# Editing a nanobody against an antitoxin

Target antitoxin: MTVVYTRTGTPMGGKQSEALAYFRARAAAIKKNYGVEPEVKVRAGGPVGQVIMISRMKDLAEFEATKRRVIADTAEGKIPTAPDGVFASGEDALWLEL

Starting nanobody: QVQLQESGGGLVQPGGSLRLSCAASGRTSGAEAISWFRQAPGKEREFVAVAIIADGATFYADSVQGRFTVSRDDAKNTVYLQMNSLKPEDTAVYYCAILARKSRSPFEFYWGQGTQVTVSA

In silico complex, binder last:
């Protein structure tokens, strides 16, 4: 069962370029370290200019293993963290592909 | 804070059946799914089954589809894995896990200690 993980960020006013740069850097680090190839997209329509990172994994076991590695590697400075003052909010969601 | 305890593992012959139980005690807010995983010696942990708490939907790995069934007894705070038509390749330590998110925190997994299932001719 394919799993789709999404992480959406709402930038602070005037911080759209910084928000996008962070998501691109994080996606690149995830691809480099784990072979998961996240897509980064910007919201073209709607009330705010959100940025989203979309990751596809083959099942919940791959999701759990990747998340565990990302947590450890972030603590070691290998995966970039969100810069202060760039995001007003964020959310994540986990989807099962039918 | 939450404690998960698996039980019901053991030795069984090919073609046999077992029912695993995962009893939850303590408190974890934001539980969204309860999942079964397994790990055979020298192999990576693999996904077995998941039950979505909000709607009761269940999903299975292809290798167990049609043979394994997840069910819940909410009154007992317990999830079951019924395993039928067992094969030697089902031999593993079976773990239950709760997938939870508190408020807007990232998803977290809470694990039981595992129960051994051995399918041997």
């Amino acid at each position: 069962m394919t799993v789709v993980y999404t992480r959406t960020g709402t930038p602070m006013g005037g911080k759209q370029s910084e928000a996008l740069a962070y998501f691109r850097a994080r996606a690149a680090a995830i691809k480099k370290n784990y072979g998961v190839e996240p897509e980064v997209k910007v919201r073209a329509g709607g009330p705010v200019g959100q940025v989203i990172m979309i990751s596809r994994m083959k099942d919940l076991a791959e999701f759990e293993a990747t998340k565990r590695r990302v947590i450890a590697d972030t603590a070691e400075g290998k995966i970039p963290t969100a810069p202060d003052g760039v995001f007003a909010s964020g959310e994540d969601a986990l989807w099962l592909e039918l | 804070q939450v404690q998960l305890q698996e039980s019901g593992g053991g030795l069984v012959q090919p073609g046999g059946s077992l029912r695993l139980s995962c009893a939850a005690s303590g408190r974890t807010s934001g539980a969204e799914a309860i999942s079964w995983f397994r790990q055979a010696p020298g192999k990576e942990r693999e996904f077995v089954a998941v039950a979505i708490i909000a709607d009761g939907a269940t999903f299975y790995a292809d290798s167990v589809q049609g043979r394994f069934t997840v069910s819940r007894d909410d009154a007992k705070n317990t999830v079951y894995l019924q395993m039928n038509s067992l094969k030697p390749e089902d031999t593993a330590v079976y773990y239950c896990a709760i997938l939870a998110r508190k408020s807007r925190s990232p998803f977290e997994f809470y694990w039981g200690q595992g129960t051994q299932v051995t399918v041997s001719a």

The site combined a helical stretch of the target (Leu60 to Lys67) with strand residues (Tyr5, Asp92 to Leu96) and the chain ends (Met1, Leu98). The nanobody's framework and CDR2 met the region around target Leu60 and the chain ends, while CDR3 spanned helix and strands. Nanobody numbering is sequential along the chain, and all edits were to the nanobody.

Every structure and change in binding described here was computed, and none was measured. Each mutant was made from, and compared with, the best design so far, called the baseline.

## CDR1 and the CDR3 aromatics

Ser35Thr, in CDR1, strengthened predicted binding and became the baseline. Both side chains only grazed target Leu60, but framework Arg45 gained a salt bridge to target Glu64. The added methyl may have acted indirectly, by settling the nanobody's binding face.

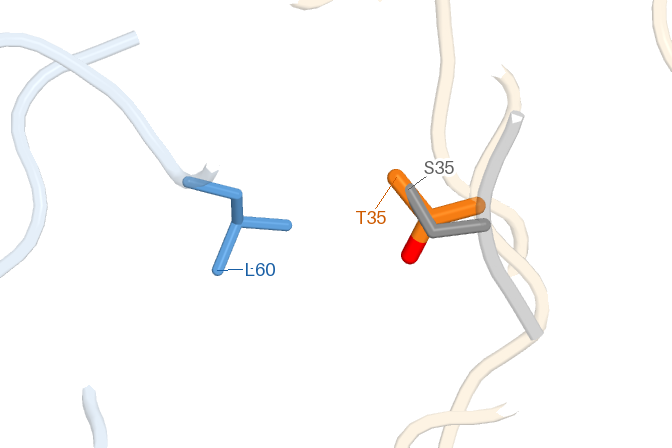
Ser35Thr beside target Leu60, with the old side chain gray, the new one orange and target residues blue. The close-ups each come from a single predicted structure, whose polar contacts are dashed; a bond that most other predictions lack is treated as absent in the text.

Leu99Phe, Phe107Trp and Phe109Tyr, all in CDR3, together came out behind in the prediction. Leu99 had brushed target Leu94, Phe107 had rested on target Tyr5 and Asp92 to Leu94, and Phe109 on target Phe63 and Glu64. The model could not place the mutant reliably. All three side chains grew, so crowding was a possible cause.

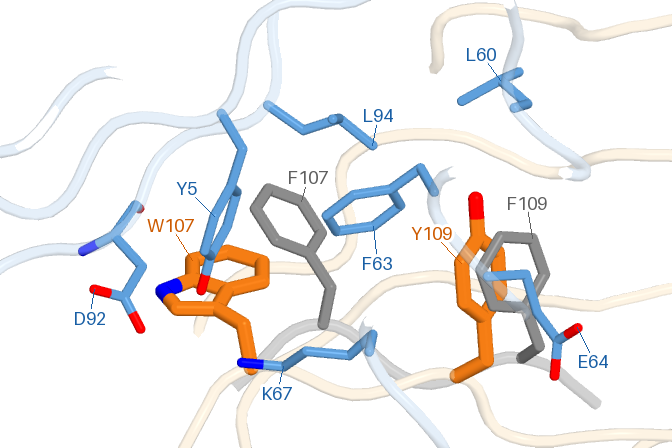
Phe107Trp and Phe109Tyr among target Tyr5, Phe63, Glu64, Lys67, Asp92 and Leu94.

Phe109Trp alone made the nanobody much less likely to bind, by the model. Phenylalanine had lain against target Phe63 and Glu64, whereas tryptophan left the docking uncertain. This spot on the helix probably lacked room for a double ring.

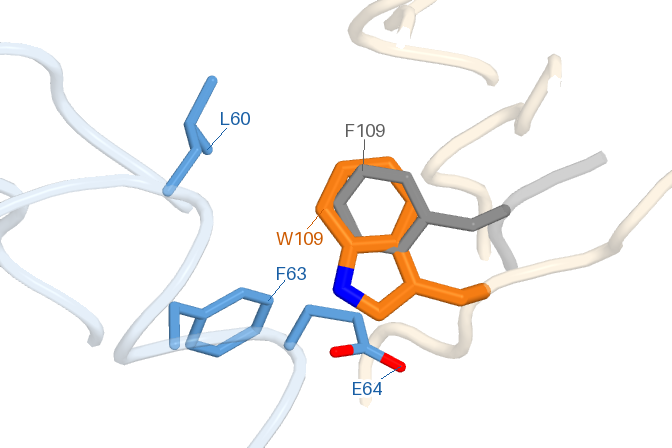
Phe109Trp near target Leu60, Phe63 and Glu64.

With Arg101His, Pro106Trp and Phe107Met in CDR3, predicted binding was far weaker. Arg101 had formed a salt bridge and a hydrogen bond with target Asp92, which the shorter, mostly neutral histidine would struggle to replace. Pro106, lightly touching target Lys67 and Asp92, became bulky, and position 107 lost its ring. No dependable complex emerged to separate these effects.

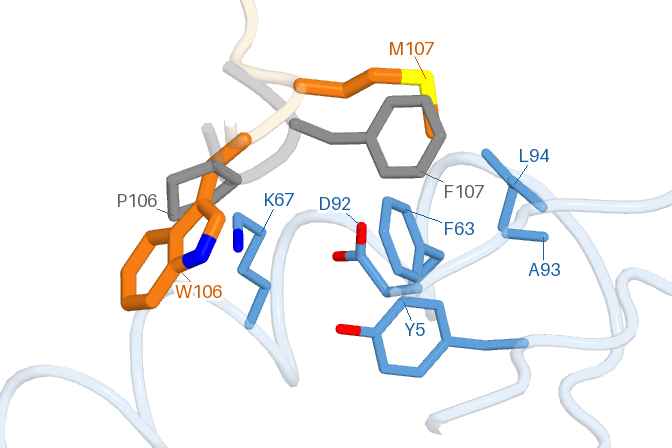
Pro106Trp and Phe107Met laid onto the baseline's pose, near target Tyr5, Lys67 and Asp92.

The CDR3 combination Arg104Trp, Phe107Tyr and Phe109Ser also fell far behind in the prediction. Arg104 had only skimmed target Gly90, but the other edits altered the rings resting on the target's strands and helix. The mutant's placement was uncertain, and no single edit could be blamed.

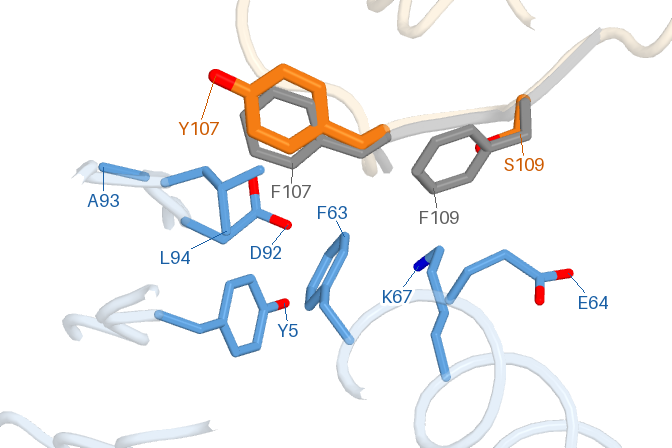
Phe107Tyr and Phe109Ser laid onto the baseline's pose, near target Tyr5, Phe63, Glu64 and Asp92.

## CDR2 and the approach to Leu60

Asp55Thr, in CDR2, made binding much more likely, by the model, and was carried forward. Neither residue held a steady contact with the target. In CDR3, however, Ser105 gained a hydrogen bond to target Lys67, and Glu108 settled against target Ile71. Removing a negative charge may have helped, but the contacts did not explain how.

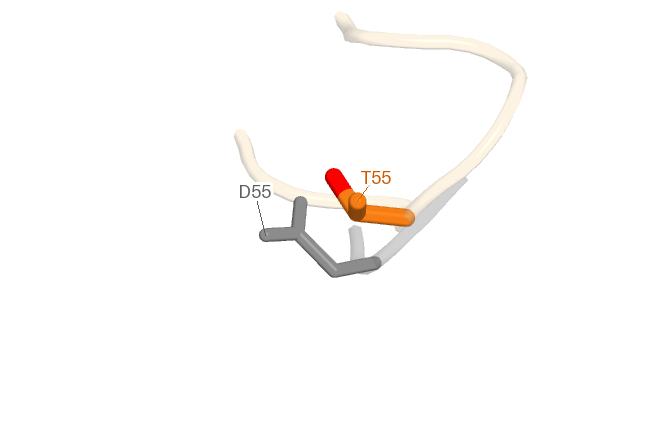
Asp55Thr, with no target residue close enough to draw.

Thr35Leu in CDR1, with Pro106Tyr and Phe109Asn in CDR3, greatly weakened predicted binding. Thr35 had grazed target Leu60, and Phe109 had covered target Phe63 and Glu64. Pro106 had leaned on target Asp92, its backbone hydrogen-bonded to target Lys67. The mutant could not be docked with confidence, perhaps because of the added bulk at 35 or 106.

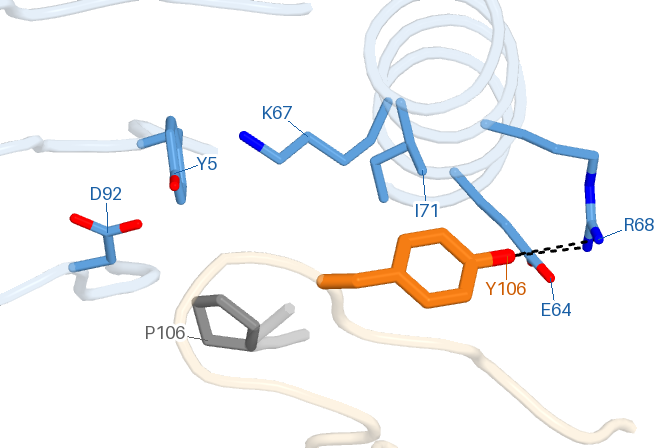
Pro106Tyr near target Tyr5, Lys67, Ile71 and Asp92.

Thr35Asp by itself left the nanobody far behind in the prediction. Threonine had sat just within reach of target Leu60, and aspartate gave no trustworthy pose. Burying a charge beside a leucine is costly, which could explain why so light a contact mattered.

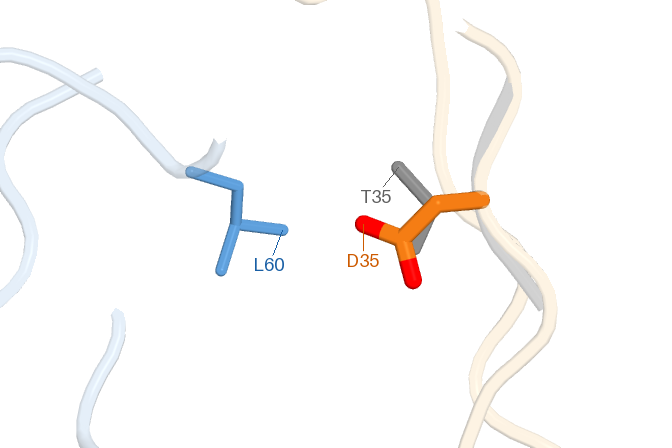
Thr35Asp laid onto the baseline's pose, beside target Leu60.

Predicted binding was weaker with Phe59Ile, in CDR2. Isoleucine met the same target residues as phenylalanine: Met1, Leu96 and Leu98. Framework Phe47 also reached target Met1, while Ser105 lost its bond to target Lys67. A flat ring may have covered this hydrophobic patch better than a branched chain.

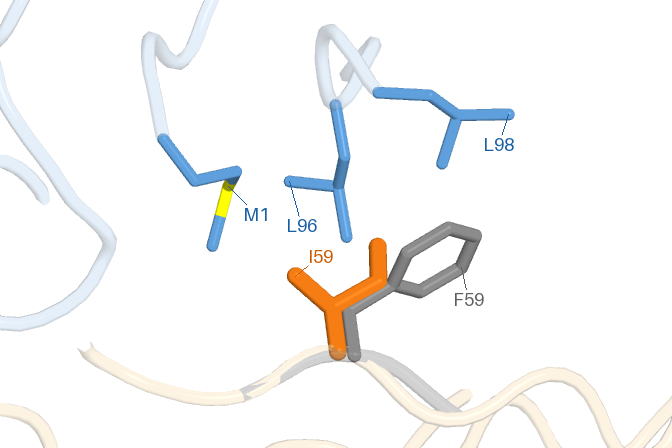
Phe59Ile against target Met1, Leu96 and Leu98.

## CDR3 along the strand around Asp92

Pro106Lys, Phe107Met and Glu108Leu made a mutant that was less likely to bind, by the model. Lys106 lacked proline's backbone bond to target Lys67, and Leu108 only brushed target Ile71. Met107 kept target Asp92 and Ala93 but lost Tyr5, Phe63 and Leu94. The nanobody's Arg101 and Arg104 gained bonds to target Asp92, apparently too little to offset the lost packing.

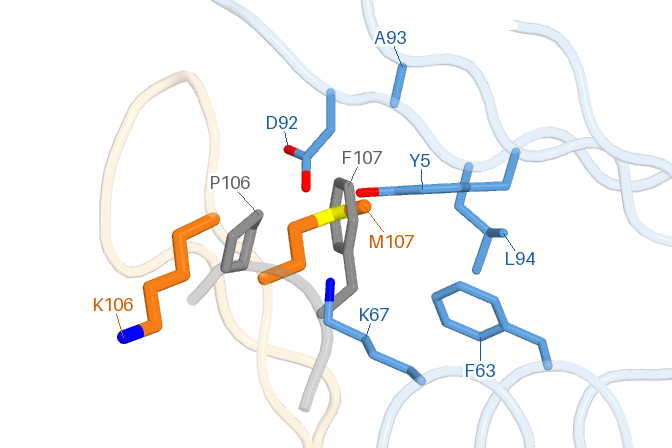
Phe107Met and Pro106Lys among target Tyr5, Phe63, Lys67, Asp92 and Leu94.

Thr35Ser in CDR1, with Lys102Ile and Pro106Ser in CDR3, left predicted binding about unchanged, so the baseline stayed. Position 35 still grazed target Leu60, and 102 still had no steady partner. The loop lost contacts with target Phe63, Lys67 and Ile71, while its Arg104 gained bonds to target Gly90, Glu91 and Asp92. This looked like an even trade of helix contacts for strand contacts.

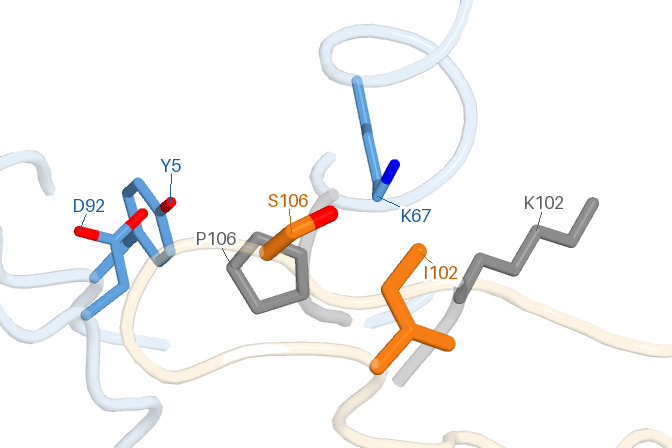
Pro106Ser and Lys102Ile, shown with target Tyr5, Lys67 and Asp92.

Combining Phe59Trp in CDR2 with Pro106Thr and Phe107Tyr in CDR3 weakened predicted binding. Trp59 reached the same target residues as phenylalanine, and Thr106 only skimmed target Asp92. Tyr107 took up a backbone bond to target Lys67 but lost target Tyr5 and Phe63. Arg104 again bonded to the target strand, so that gain alone did not ensure a better prediction.

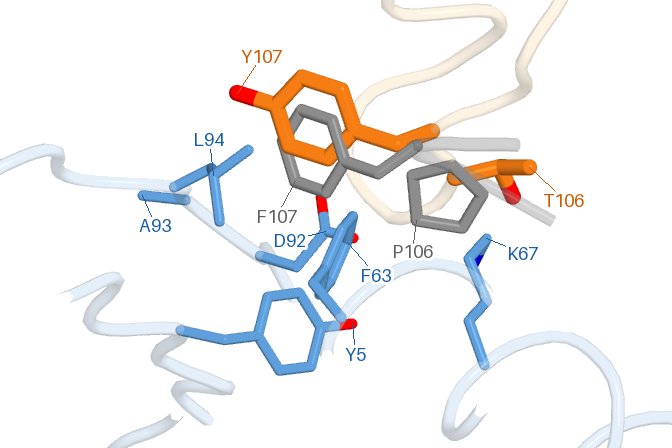
Phe107Tyr and Pro106Thr near target Tyr5, Phe63, Lys67 and Asp92.

Ala33Leu in CDR1, with Ser105Thr and Pro106Ser in CDR3, came out ahead in the prediction and became the baseline. Leu33 reached target Leu60, which alanine had not. Position 105 traded its hydrogen bond to target Lys67 for a seat along target Gly90 to Asp92, and Ser106 kept only a light touch on Asp92. The nanobody's Ile52 and Leu99 gained target Leu96 and Phe63, respectively, while Phe107 lost target Phe63 and Leu94. Added hydrophobic cover plausibly helped, though no edit was isolated.

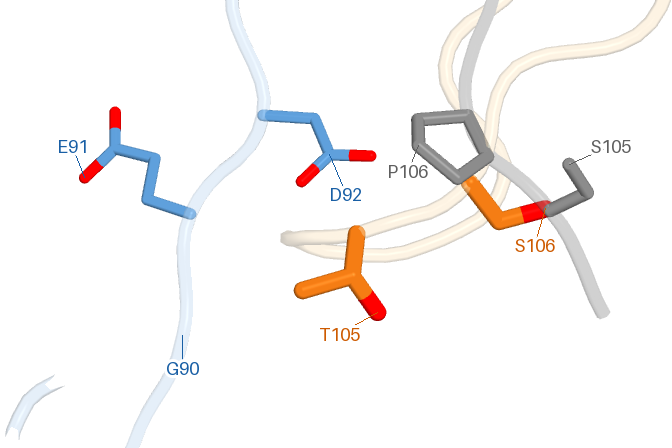
Ser105Thr and Pro106Ser beside target Gly90, Glu91 and Asp92, with the earlier binder laid onto the mutant's pose.

## The CDR1 edge and the helix face

Ser29Glu, in CDR1, made no real difference to predicted binding and was not kept. Neither side chain steadily touched the target, so the new charge probably stayed in solvent.

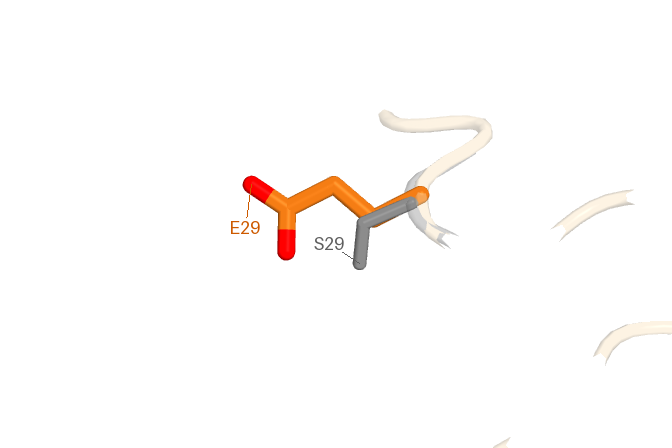
Ser29Glu, with no target residue near enough to show.

Gly30Asn in CDR1, Ile52Val in CDR2 and Phe109Ser in CDR3 gave stronger predicted binding, and all were carried forward. Position 30 stayed clear of the target, and the shorter Val52 loosened its contact with target Leu96. Where phenylalanine had rested on target Phe63 and Glu64, Ser109 hydrogen-bonded to Glu64 and Lys67. Framework Phe37 reached target Glu64 and the Thr105 backbone bonded to target Arg7, although Arg45 lost its salt bridge.

A small hydroxyl could suit these charged helix residues. Yet Phe109Ser had also appeared in a mutant that fell far behind, so its value may have depended on the accompanying residues.

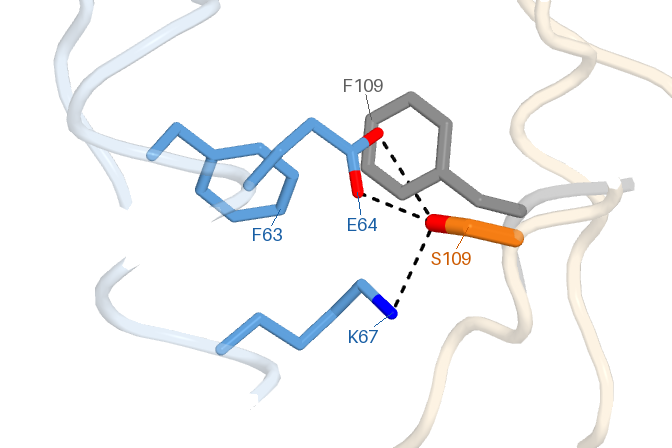
Phe109Ser beside target Phe63, Glu64 and Lys67.

## The CDR3 tip and the hydrophobic patches

By the model, Thr105Asn, Phe107Leu and Ser109Val in CDR3 made binding much less likely. Asn105 lost target Arg7 and Asp92. Leu107 gave up the ring's contacts with target Tyr5, Asp92 and Ala93, forming a backbone bond to Lys67 instead. Val109 touched target Glu64 but had no hydroxyl to offer. The loop appeared to loosen on both strand and helix.

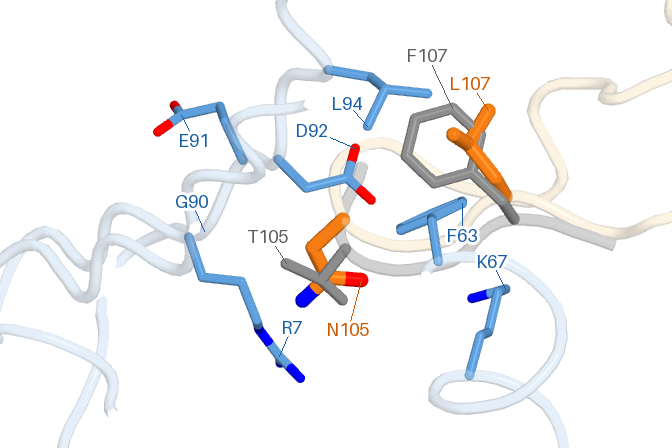
Thr105Asn and Phe107Leu near target Arg7, Lys67, Gly90, Glu91 and Asp92.

The CDR3 edits Arg101Phe, Thr105Trp and Phe107His came out behind in the prediction. Trp105 spread over a broad target surface, including Arg7 to Gly9, Phe23 and Phe87, and His107 hydrogen-bonded to target Tyr5 and Asp92. However, Phe101 replaced arginine's hydrogen bond to the target Asp92 backbone with packing, and Arg104 lost its bonds to target Gly90 and Asp92. The wider contact may not have compensated for those strand bonds.

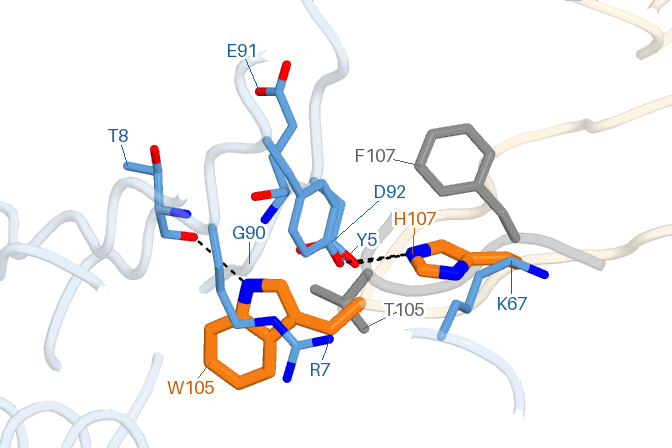
Thr105Trp and Phe107His among target Tyr5, Arg7, Thr8, Lys67 and Asp92.

Phe107Ile alone sharply weakened predicted binding. The ring had lain against target Tyr5, Asp92 and Ala93, whereas isoleucine only brushed Lys67, Asp92 and Leu94. Arg101 and Arg104 each lost a hydrogen bond to the target backbone, though Arg101 gained a salt bridge. This suggested that phenylalanine's shape helped seat the whole loop, and that hydrophobicity was not enough.

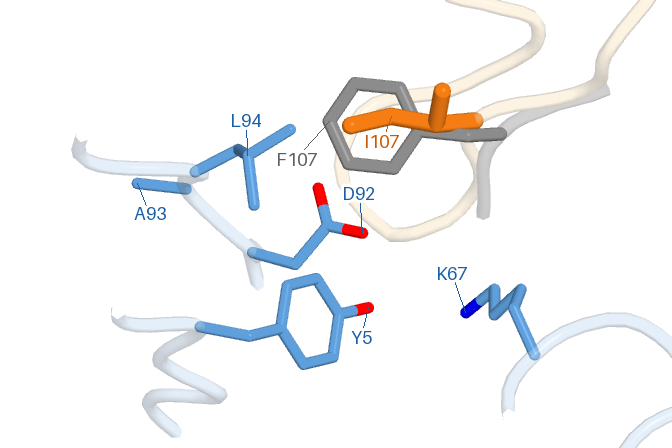
Phe107Ile near target Tyr5, Lys67, Asp92, Ala93 and Leu94.

Leu33Asp in CDR1, Phe59Leu in CDR2 and Ser109Gln in CDR3 put the mutant far behind in the prediction. They placed a charge where leucine had met target Leu60, removed the ring over target Met1, Leu96 and Leu98, and lengthened the side chain bonded to target Glu64 and Lys67. With no reliable pose, any of them could have been responsible.

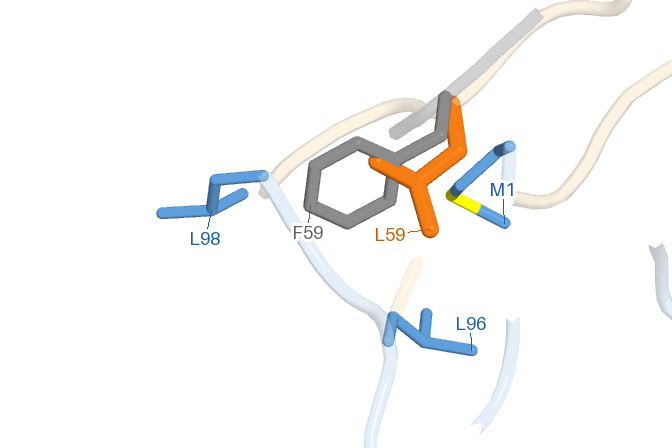
Phe59Leu laid onto the baseline's pose, near target Met1, Leu96 and Leu98.

## What the target wants from a binder

The best design carried Gly30Asn, Ala33Leu, Ser35Thr, Ile52Val, Asp55Thr, Ser105Thr, Pro106Ser and Phe109Ser. Its predicted binding was far stronger than the starting nanobody's, and its interface was modelled with confidence.

Final nanobody: QVQLQESGGGLVQPGGSLRLSCAASGRTSNAELITWFRQAPGKEREFVAVAVIATGATFYADSVQGRFTVSRDDAKNTVYLQMNSLKPEDTAVYYCAILARKSRTSFESYWGQGTQVTVSA

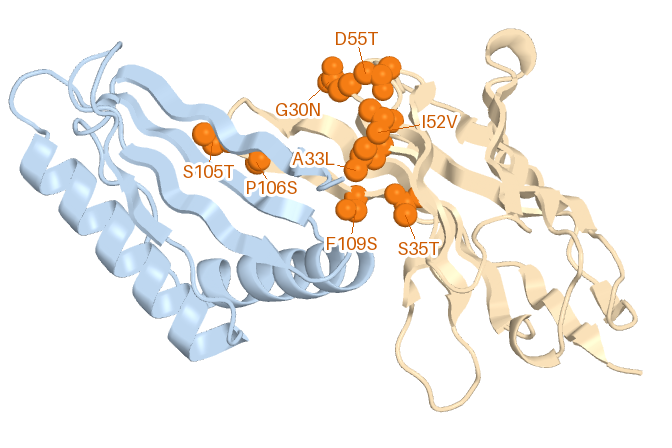
The final complex, with the target pale blue, the nanobody pale orange and side chains that differ from the start as orange spheres.

The predictions favored hydrophobic cover for target Leu60, supplied by the nanobody's Leu33, Phe37, Phe47 and Val50, with a small, neutral threonine at 35. They favored phenylalanine at 59 for target Met1, Leu96 and Leu98, and at 107 for target Tyr5, Asp92 and Ala93. Every mutant that replaced either ring fell behind.

Along target Gly90 to Asp92, the favored design offered hydrogen bonds from Arg101 and Arg104, a salt bridge from Arg104, and a compact Thr105. On the helix, Leu99 met target Phe63, Trp111 met Glu64, and Ser109 bonded to Glu64 and Lys67. The case for these residues rested on contacts and combined edits. Away from the interface, threonine was strongly preferred to aspartate at 55.

The predictions argued against aspartate beside target Leu60, tryptophan at 109 and, less certainly, bulky residues at 106 or giving up strand hydrogen bonds for more contact area.